# Side-chain replacements at a nanobody interface with a DNA breaking-rejoining protein

The target is the DNA breaking-rejoining protein of *Pseudooceanicola nanhaiensis*.

Target sequence: MPKPLRHILAPLCLAAAIATPAAAHQPGDLRIELDPVAGTATIESSLTGHATADYHFGGRSGQTMSADVAVIAGEGPVFFDVLPPGSDYEAMFVGRTQGRAGRMSLAESGDYTLRLYLWGDAREGGRTVGYRLRVALD

Starting nanobody, numbered sequentially along the chain: EVQLQESGGGLVQAGGSLRLSCAASGSTSRIYIMGWYRQAPGKQREVVAVIDFLGNTAYVDSVKGRFTISRDNAKNTVYLQMNSLKPEDTAVYYCNVEFQRPGGREEWGKGTLVTVSS

Structure prediction before any mutation:
């Protein structure tokens, strides 16, 4: 169902393979491409108000995933939730109760989702907040 | 559709305790997060405590160690046990529930007044 997605920010420089002309800030399905040596990725983008952004990555059973998000422009807070494969809404990590950084073992192989969102005054006031998301799989 | 019924507010002396309750009725499946917020005169509404569907909790620093959020899944009710109350805790307290995912539908209670006298 989710239409919003993707990418974007610097579509001019991201590795995301989205063939959309001019459709700039489709929130939604971005694929995280990890550095093949370090096993990490860093994504800088923005969110406004009630918008969400979904970032996908492939995980294997037994891996450890870690992620953190920080505000880099504007005034937050920004959070993420982690959803296991096949889940539309049941999270295995809930940022608002567990914090802006998490480390967790992956019980299933498949596509996981990091869902980013604003909260508090940033969300209700319609602010645009720049963030840095870092993801690592070991 | 969900209705929220708050109760337990009132006047209490500093150092005392109160227990707030918020019962959710109606279409209550898939509640994602429940929480308590408060608004003192002249201030913005602020989060006090939240509890997610996994049972994890978070509190604003000023109430840690004094307030405890809990839930009764069978009754679809969230509680806020408030101990060691201070005059600074005086506010209207609001229950909030959010369904499914962040940014999804949410419902607010009408609020219950807590007054802490010195």
């Amino acid at each position: 169902m989710p239409k919003p997605l993707r990418h974007i920010l610097a579509p001019l420089c991201l590795a995301a393979a989205i063939a959309t002309p001019a459709a700039a800030h489709q929130p939604g399905d971005l694929r995280i491409e990890l550095d093949p040596v370090a096993g990490t990725a860093t994504i800088e983008s923005s969110l406004t108000g009630h918008a969400t952004a979904d970032y996908h990555f492939g995980g294997r059973s037994g891996q450890t995933m870690s992620a953190d998000v920080a505000v880099i422009a504007g005034e937050g807070p920004v959070f993420f939730d982690v959803l296991p494969p096949g889940s539309d809404y049941e999270a295995m990590f809930v940022g608002r109760t567990q914090g802006r950084a998490g480390r967790m073992s992956l019980a299933e192989s498949g596509d996981y989702t990091l869902r980013l969102y604003l909260w508090g005054d940033a969300r209700e006031g319609g602010r645009t907040v720049g963030y840095r998301l870092r993801v690592a799989l070991d | 559709e969900v209705q929220l019924q708050e109760s337990g507010g009132g006047l209490v002396q500093a150092g005392g305790s109160l227990r707030l309750s918020c019962a959710a009725s109606g279409s209550t499946s898939r509640i994602y997060i429940m929480g308590w917020y408060r608004q003192a005169p002249g201030k913005q509404r602020e989060v006090v405590a939240v509890i997610d569907f996994l049972g994890n909790t978070a509190y604003v620093d000023s109430v840690k160690g004094r307030f405890t959020i809990s839930r009764d899944n069978a009754k679809n009710t969230v509680y806020l046990q408030m101990n060691s109350l201070k005059p600074e805790d005086t506010a209207v307290y609001y229950c909030n529930v959010e369904f499914q995912r962040p940014g999804g539908r949410e419902e607010w209670g009408k609020g219950t007044l807590v007054t802490v006298s010195s």

Each effect described rests on a structure prediction model's score for the interface, so structures and outcomes alike are computed, not measured.

## Peripheral positions in CDR2 and CDR3

The first variant carries Leu54Glu in the binder's CDR2, and computed binding goes down. The original leucine only grazes target Ala91 and Met92, yet with glutamate the binder can no longer be placed reliably. Since there is little packing to lose, the likelier difficulty is a negative charge beside this uncharged patch. The starting design remains the incumbent, the best design so far.

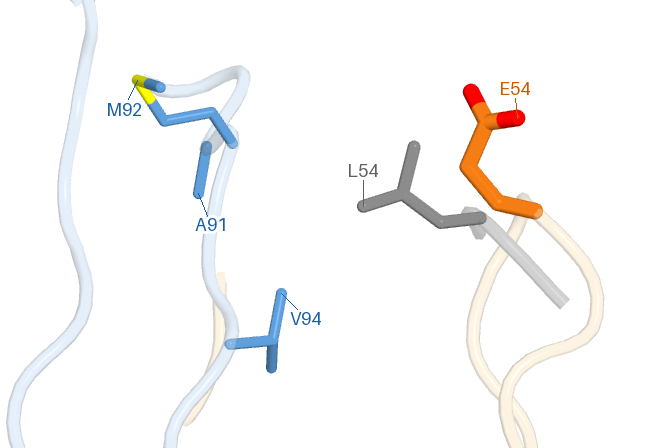
Leu54Glu laid onto the earlier pose near target Ala91, Met92 and Val94, with the old side chain gray, the new one orange and target residues blue. Dashes in these pictures mark polar contacts in a single prediction; a bond that most other predictions lack is treated as absent in the text.

Gly104Asp, in CDR3, leaves computed binding essentially unchanged. Glycine has no persistent partner on the target, and aspartate makes only glancing contact with target Arg123. The charges are complementary, but so marginal an encounter probably offers little over solvation by water. The replacement is not retained.

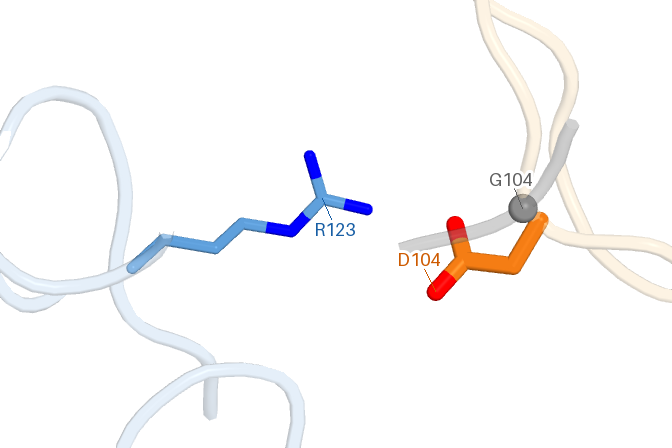
Gly104Asp shown with target Arg123.

At the same position, Gly104Ser is level with the incumbent by the score. Like glycine, serine forms no lasting contact with the target. This site appears to tolerate small polar side chains without profiting from them, and glycine stays.

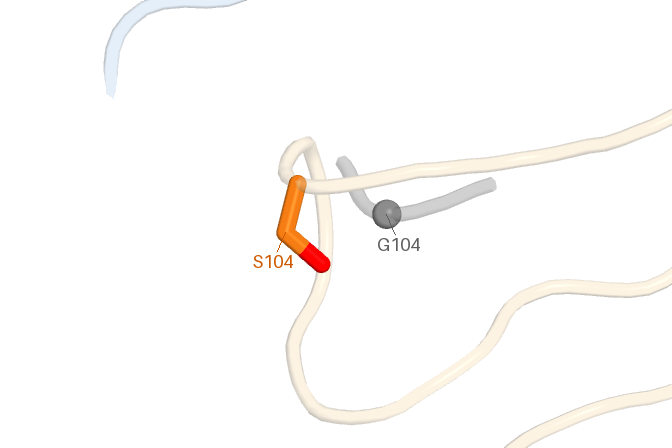
Gly104Ser, with no target residue near enough to be drawn.

## CDR1 and CDR2 around target Arg96, Thr97 and Gln98

Ile33Leu, in CDR1, is predicted to boost binding greatly. Both isomers lie against target Arg96, and the new contacts arise elsewhere, as binder Val47 and Val50 come to rest on target Trp119. Moving the branch one carbon away from the backbone may let this face of the nanobody settle against the indole ring. The variant becomes the incumbent.

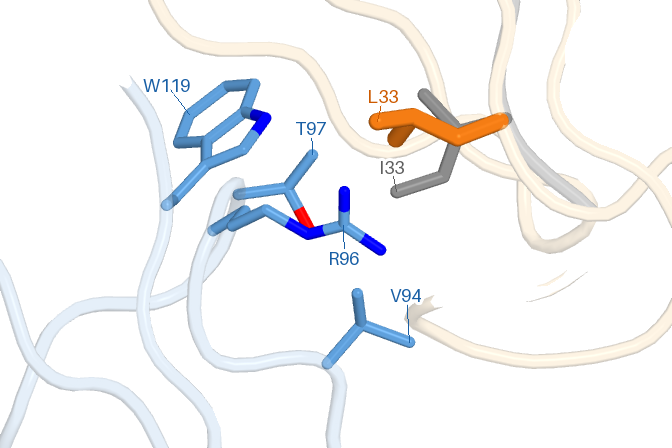
Ile33Leu among target Val94, Arg96, Thr97 and Trp119.

With Asn56Asp in CDR2, computed binding goes down sharply. Asparagine lies against target Gln98 and hydrogen-bonds to it, whereas the aspartate variant yields no dependable model of the complex. Aspartate preserves the shape but trades a hydrogen-bond donor for a negative charge, and either change could be responsible. Asn56 is kept.

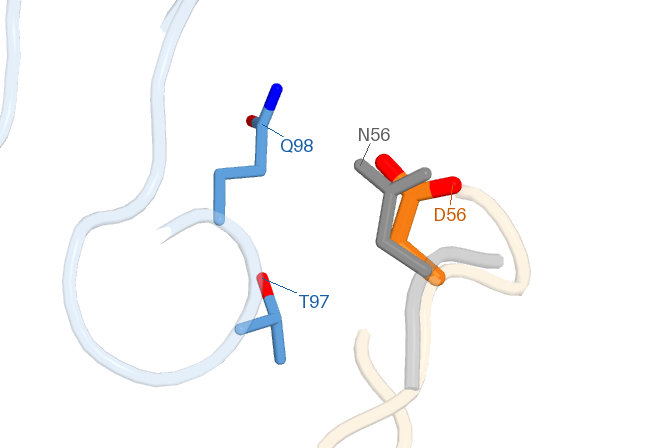
Asn56Asp laid onto the earlier pose, beside target Thr97 and Gln98.

The CDR1 variant Tyr32Lys is inferior by the score. Tyrosine hydrogen-bonds to target Asp81; lysine turns this into a salt bridge and touches target Val94, but also brings its positive charge close to target Arg96. Binder Val47 and Val50 lose their hold on target Trp119. The repulsion and lost packing plausibly outweigh both the new ion pair and the separation of binder Arg101 from like-charged target Arg115. The incumbent stands.

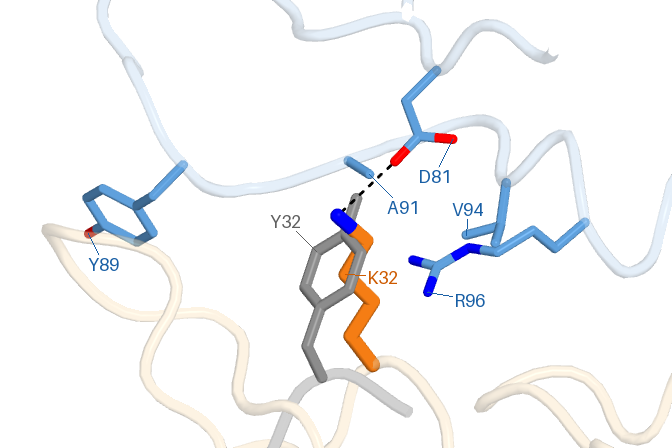
Tyr32Lys with target Asp81, Tyr89, Ala91, Val94 and Arg96.

Asp52Asn, in CDR2, is predicted to diminish binding severely. The aspartate fits against target Val94 and Thr97 and forms a hydrogen bond with the threonine, while with asparagine the binder's placement becomes uncertain. A carboxylate is a stronger acceptor than an amide, which may explain why similar size is not enough. Aspartate is retained.

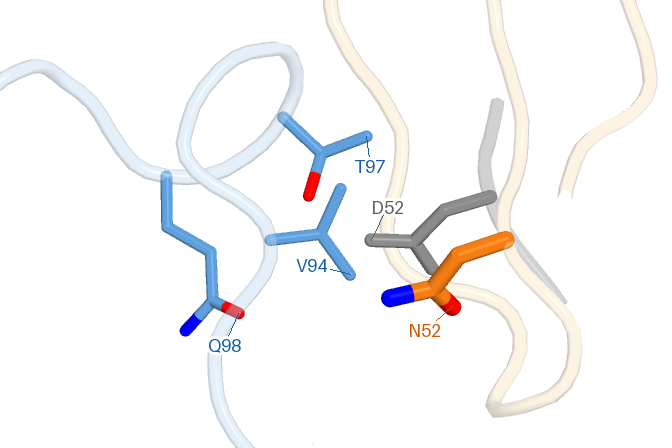
Asp52Asn near target Val94, Thr97 and Gln98.

Computed binding goes down when CDR1 receives Leu33Met. Methionine still meets target Arg96, but binder Tyr37, Val47 and Val50 all lose their packing against target Trp119. Isoleucine, leucine and methionine each reach the arginine, so leucine's advantage seems to lie in a shape that lets its neighbours engage the tryptophan. Leucine carries forward.

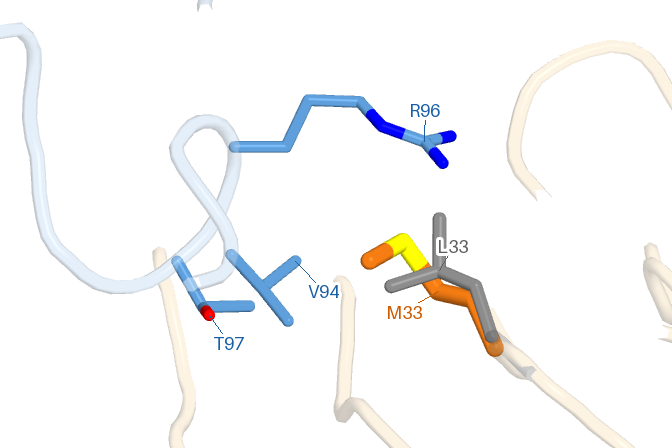
Leu33Met with target Val94, Arg96 and Thr97, the old binder laid onto the new pose.

## CDR3 and the CDR2 face

Gly103Val, in CDR3, is far inferior by the score. Glycine merely brushes target Arg123, whereas valine presses against target Thr52 and Arg115 and the binder shifts. Binder Gln100 and Arg101 gain contact with target Tyr89 and Asp88, respectively, but binder Pro102 leaves target Tyr117. The loop may need glycine's small size or backbone freedom, and the added contacts apparently do not repay the displacement. The variant is discarded.

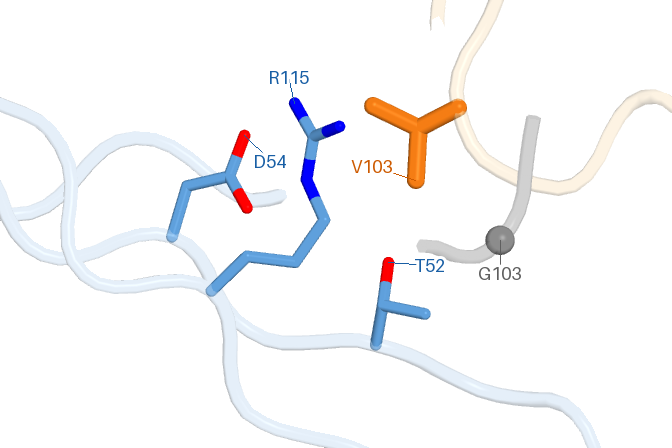
Gly103Val with target Thr52, Asp54 and Arg115, the old binder laid onto the new pose.

In CDR2, Leu54Tyr sends computed binding steeply down. The incumbent's leucine skims target Ala91, Met92, Val94 and Gln98, and the tyrosine variant has no well-defined docking arrangement. A rigid aromatic ring may be too bulky for this space, although there are no reliable contacts to confirm it. The incumbent is unchanged.

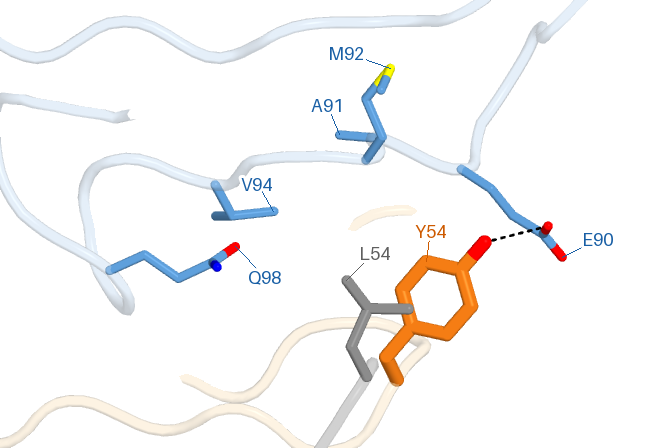
Leu54Tyr amid target Glu90, Ala91, Met92, Val94 and Gln98.

Shortening a CDR3 side chain through Glu98Asp is predicted to diminish binding greatly. Both acids form a salt bridge with target Arg96, but with aspartate the binder sits differently. Binder Arg30 loses its packing with target Tyr89, as does binder Val50 with target Trp119, while binder Tyr32 and Gln100 pick up target Val94 and Tyr89. Keeping the bridge with one methylene fewer probably pulls the rest of the interface out of register. Glutamate stays.

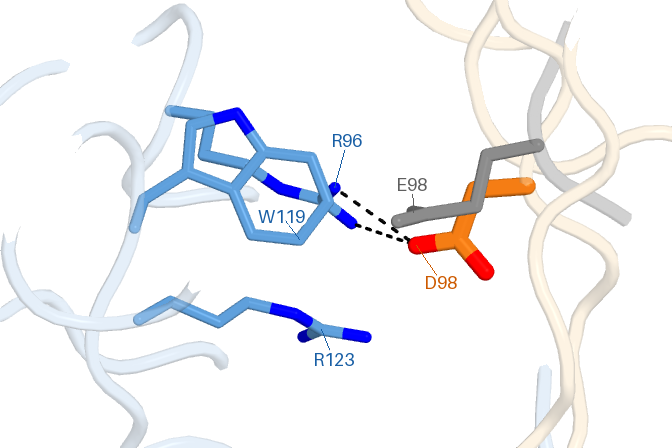
Glu98Asp with target Arg96, Trp119 and Arg123.

Phe53Tyr, in CDR2, proves inferior by the score. Phenylalanine rests on target Glu90 and Ala91; tyrosine keeps the former contact but exchanges packing on the alanine for a hydrogen bond to its backbone. That bond may not cover the cost of stripping water from the hydroxyl, and the replacement is dropped.

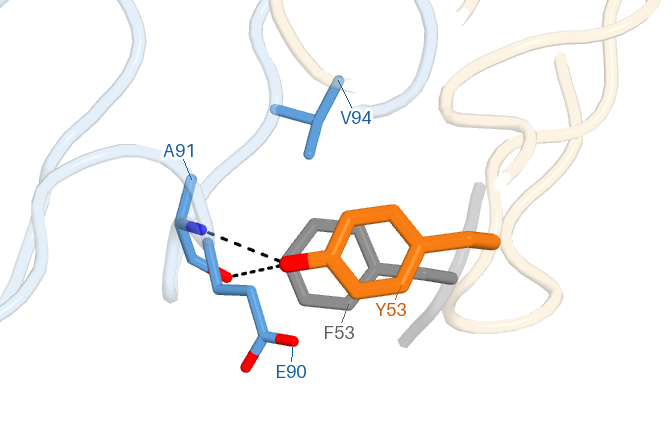
Phe53Tyr beside target Glu90, Ala91 and Val94.

With Val50Pro, at the start of CDR2, computed binding goes up. Valine contacts target Trp119, and proline keeps this contact while also reaching target Thr97. Farther away, binder Gln44 comes against target Asp121. The compact ring seems to fit well between threonine and tryptophan, and its restricted backbone may also help. This variant, which still carries Leu33, is the new incumbent.

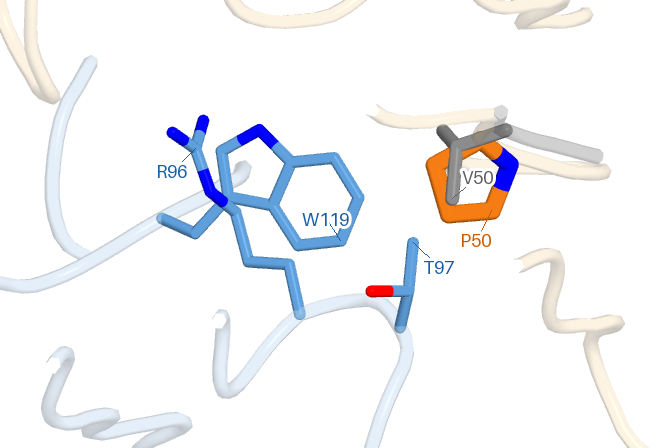
Val50Pro with target Arg96, Thr97 and Trp119.

## Around target Tyr89 and Gln98

Gln100Phe, in CDR3, makes no appreciable difference to predicted binding. Glutamine's light touch on target Tyr89 becomes fuller packing with phenylalanine, and binder Arg30 gains a salt bridge to target Glu90. The contacts do not explain why these additions bring no benefit. Glutamine is kept.

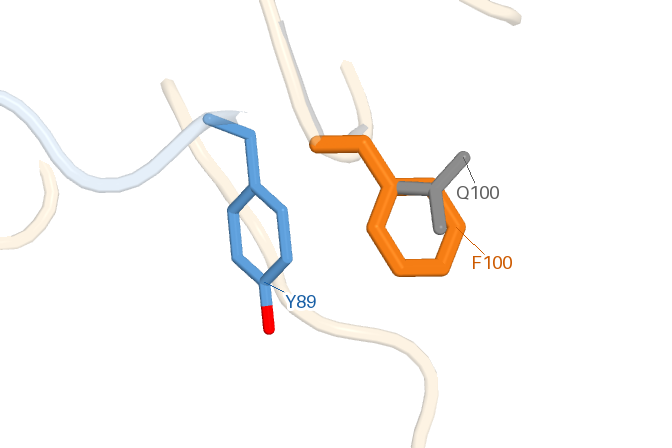
Gln100Phe next to target Tyr89.

The CDR2 replacement Asn56Gln is predicted to diminish binding. Both amides lie against target Gln98 and hydrogen-bond to it, and the variant also gains the bridge from binder Arg30 to target Glu90. The contacts thus leave the decline unexplained, though a longer side chain may cost more to immobilize. Asparagine remains, preferred over both alternatives tried.

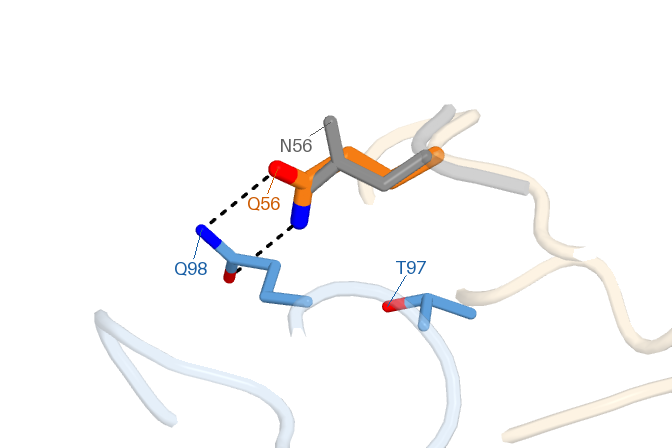
Asn56Gln with target Thr97 and Gln98.

Leu54Lys, also in CDR2, is superior by the score. Leucine has only slight contact with target Ala91, Met92 and Val94, whereas lysine hydrogen-bonds to the backbone of target Met92 and to target Gln98. Elsewhere, binder Arg30 forms a salt bridge with target Asp88, the backbone of binder Ile31 hydrogen-bonds to target Tyr89, and binder Gln100 bonds to the backbone of target Asp88. The site appears to suit a slender, positively charged donor, consistent with the declines for glutamate and tyrosine. Lys54 joins Leu33 and Pro50 in the incumbent.

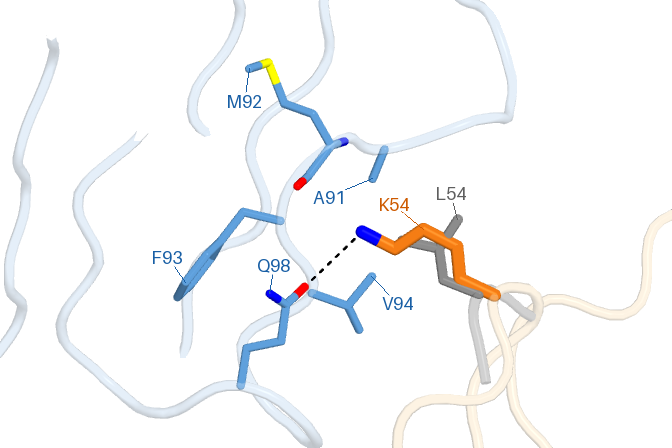
Leu54Lys among target Ala91, Met92, Phe93, Val94 and Gln98.

Computed binding goes down with Tyr32Val in CDR1. Valine preserves tyrosine's contact with target Tyr89 but cannot hydrogen-bond to target Asp81. The hydrogen bonds from binder Ile31, Lys54 and Gln100 to target Tyr89, Gln98 and Asp88 also disappear, although the backbone of binder Gly103 gains one to target His50. Taken with the lysine variant at this position, this suggests a need for long, uncharged polar reach. Tyrosine is retained.

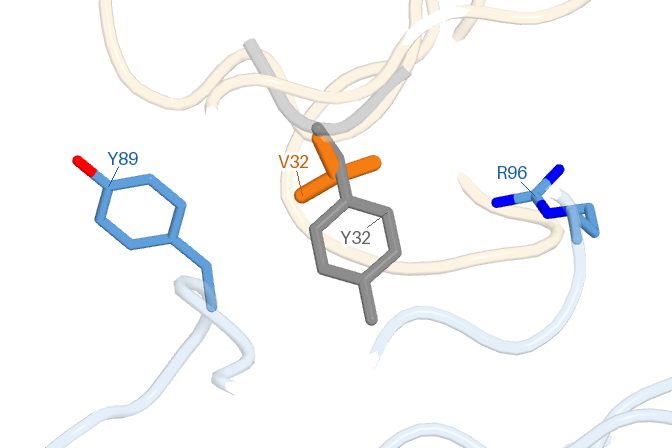
Tyr32Val with target Tyr89 and Arg96, the old binder laid onto the new pose.

Arg30Leu, in the same loop, is inferior to the incumbent by the score. Arginine pairs with target Asp88 and lies along target Tyr89, while leucine only grazes target Glu90. Binder Gln100 and Arg101 move against target Tyr89, but binder Ile31 and Tyr32 lose their interactions with it, and binder Gln100 loses its bond to the target Asp88 backbone. Arginine probably helps organize this edge of the interface, and it stays.

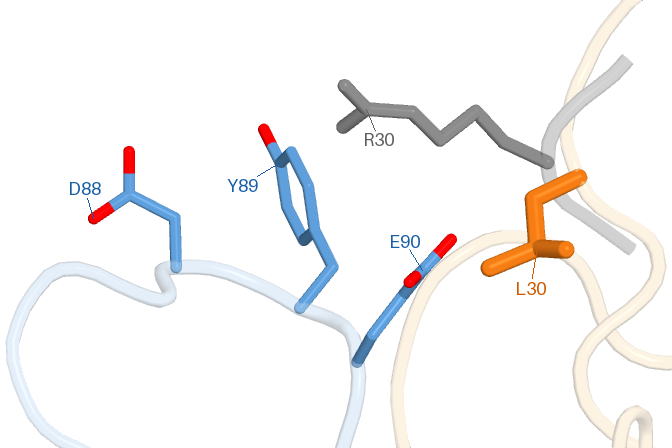
Arg30Leu beside target Asp88, Tyr89 and Glu90.

## The interface as a whole

The best design overall is Ile33Leu+Val50Pro+Leu54Lys. Its computed binding is far above that of the starting nanobody, and its interface is predicted with confidence.

Final sequence: EVQLQESGGGLVQAGGSLRLSCAASGSTSRIYLMGWYRQAPGKQREVVAPIDFKGNTAYVDSVKGRFTISRDNAKNTVYLQMNSLKPEDTAVYYCNVEFQRPGGREEWGKGTLVTVSS

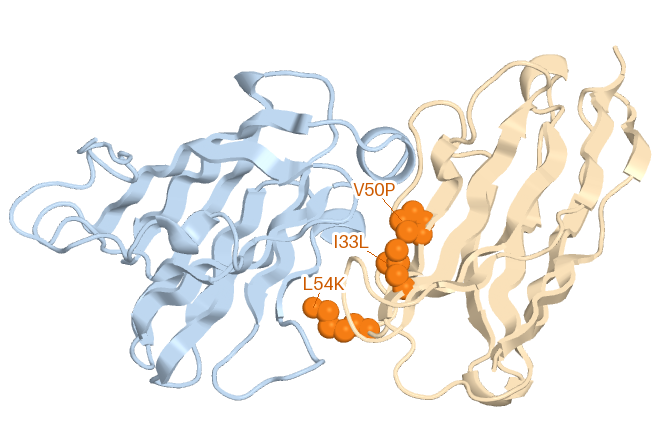
The whole final complex, with the target pale blue, the binder pale orange and the side chains of Ile33Leu+Val50Pro+Leu54Lys as orange spheres.

The predictions favor a binder that fits closely around target Trp119, Arg96 and Thr97. Leucine is preferred at binder position 33 and proline at 50, and in the final model both meet the tryptophan alongside framework Tyr37 and Val47. Two binder acids complete this region: Glu98, long enough to pair with target Arg96 and Arg123, and Asp52, which hydrogen-bonds to target Thr97.

Along target residues 88 to 92, the predictions favor binder Arg30 for its charge and packing, an unsubstituted aromatic ring at Phe53, and a flexible cationic donor at Lys54. Binder Tyr32 links target Tyr89 and Asp81. Asparagine is the best residue tried at binder position 56, although its contact with target Gln98 is not evident in the final model. In CDR3, glycine is preferred at 103, next to where Pro102 meets target Arg115 and Tyr117, while positions 100 and 104 are indifferent to the replacements tried.

The changes to avoid in the binder, according to the predictions, are negative charge at 54 or 56, loss of charge at 30 or 52, lysine or valine at 32, a hydroxyl at 53, an aromatic ring at 54, a shorter acid at 98 and branched bulk at 103. An added salt bridge or hydrogen bond is not sufficient by itself, and the favored replacements are those that extend the interface while preserving the packing around target Trp119.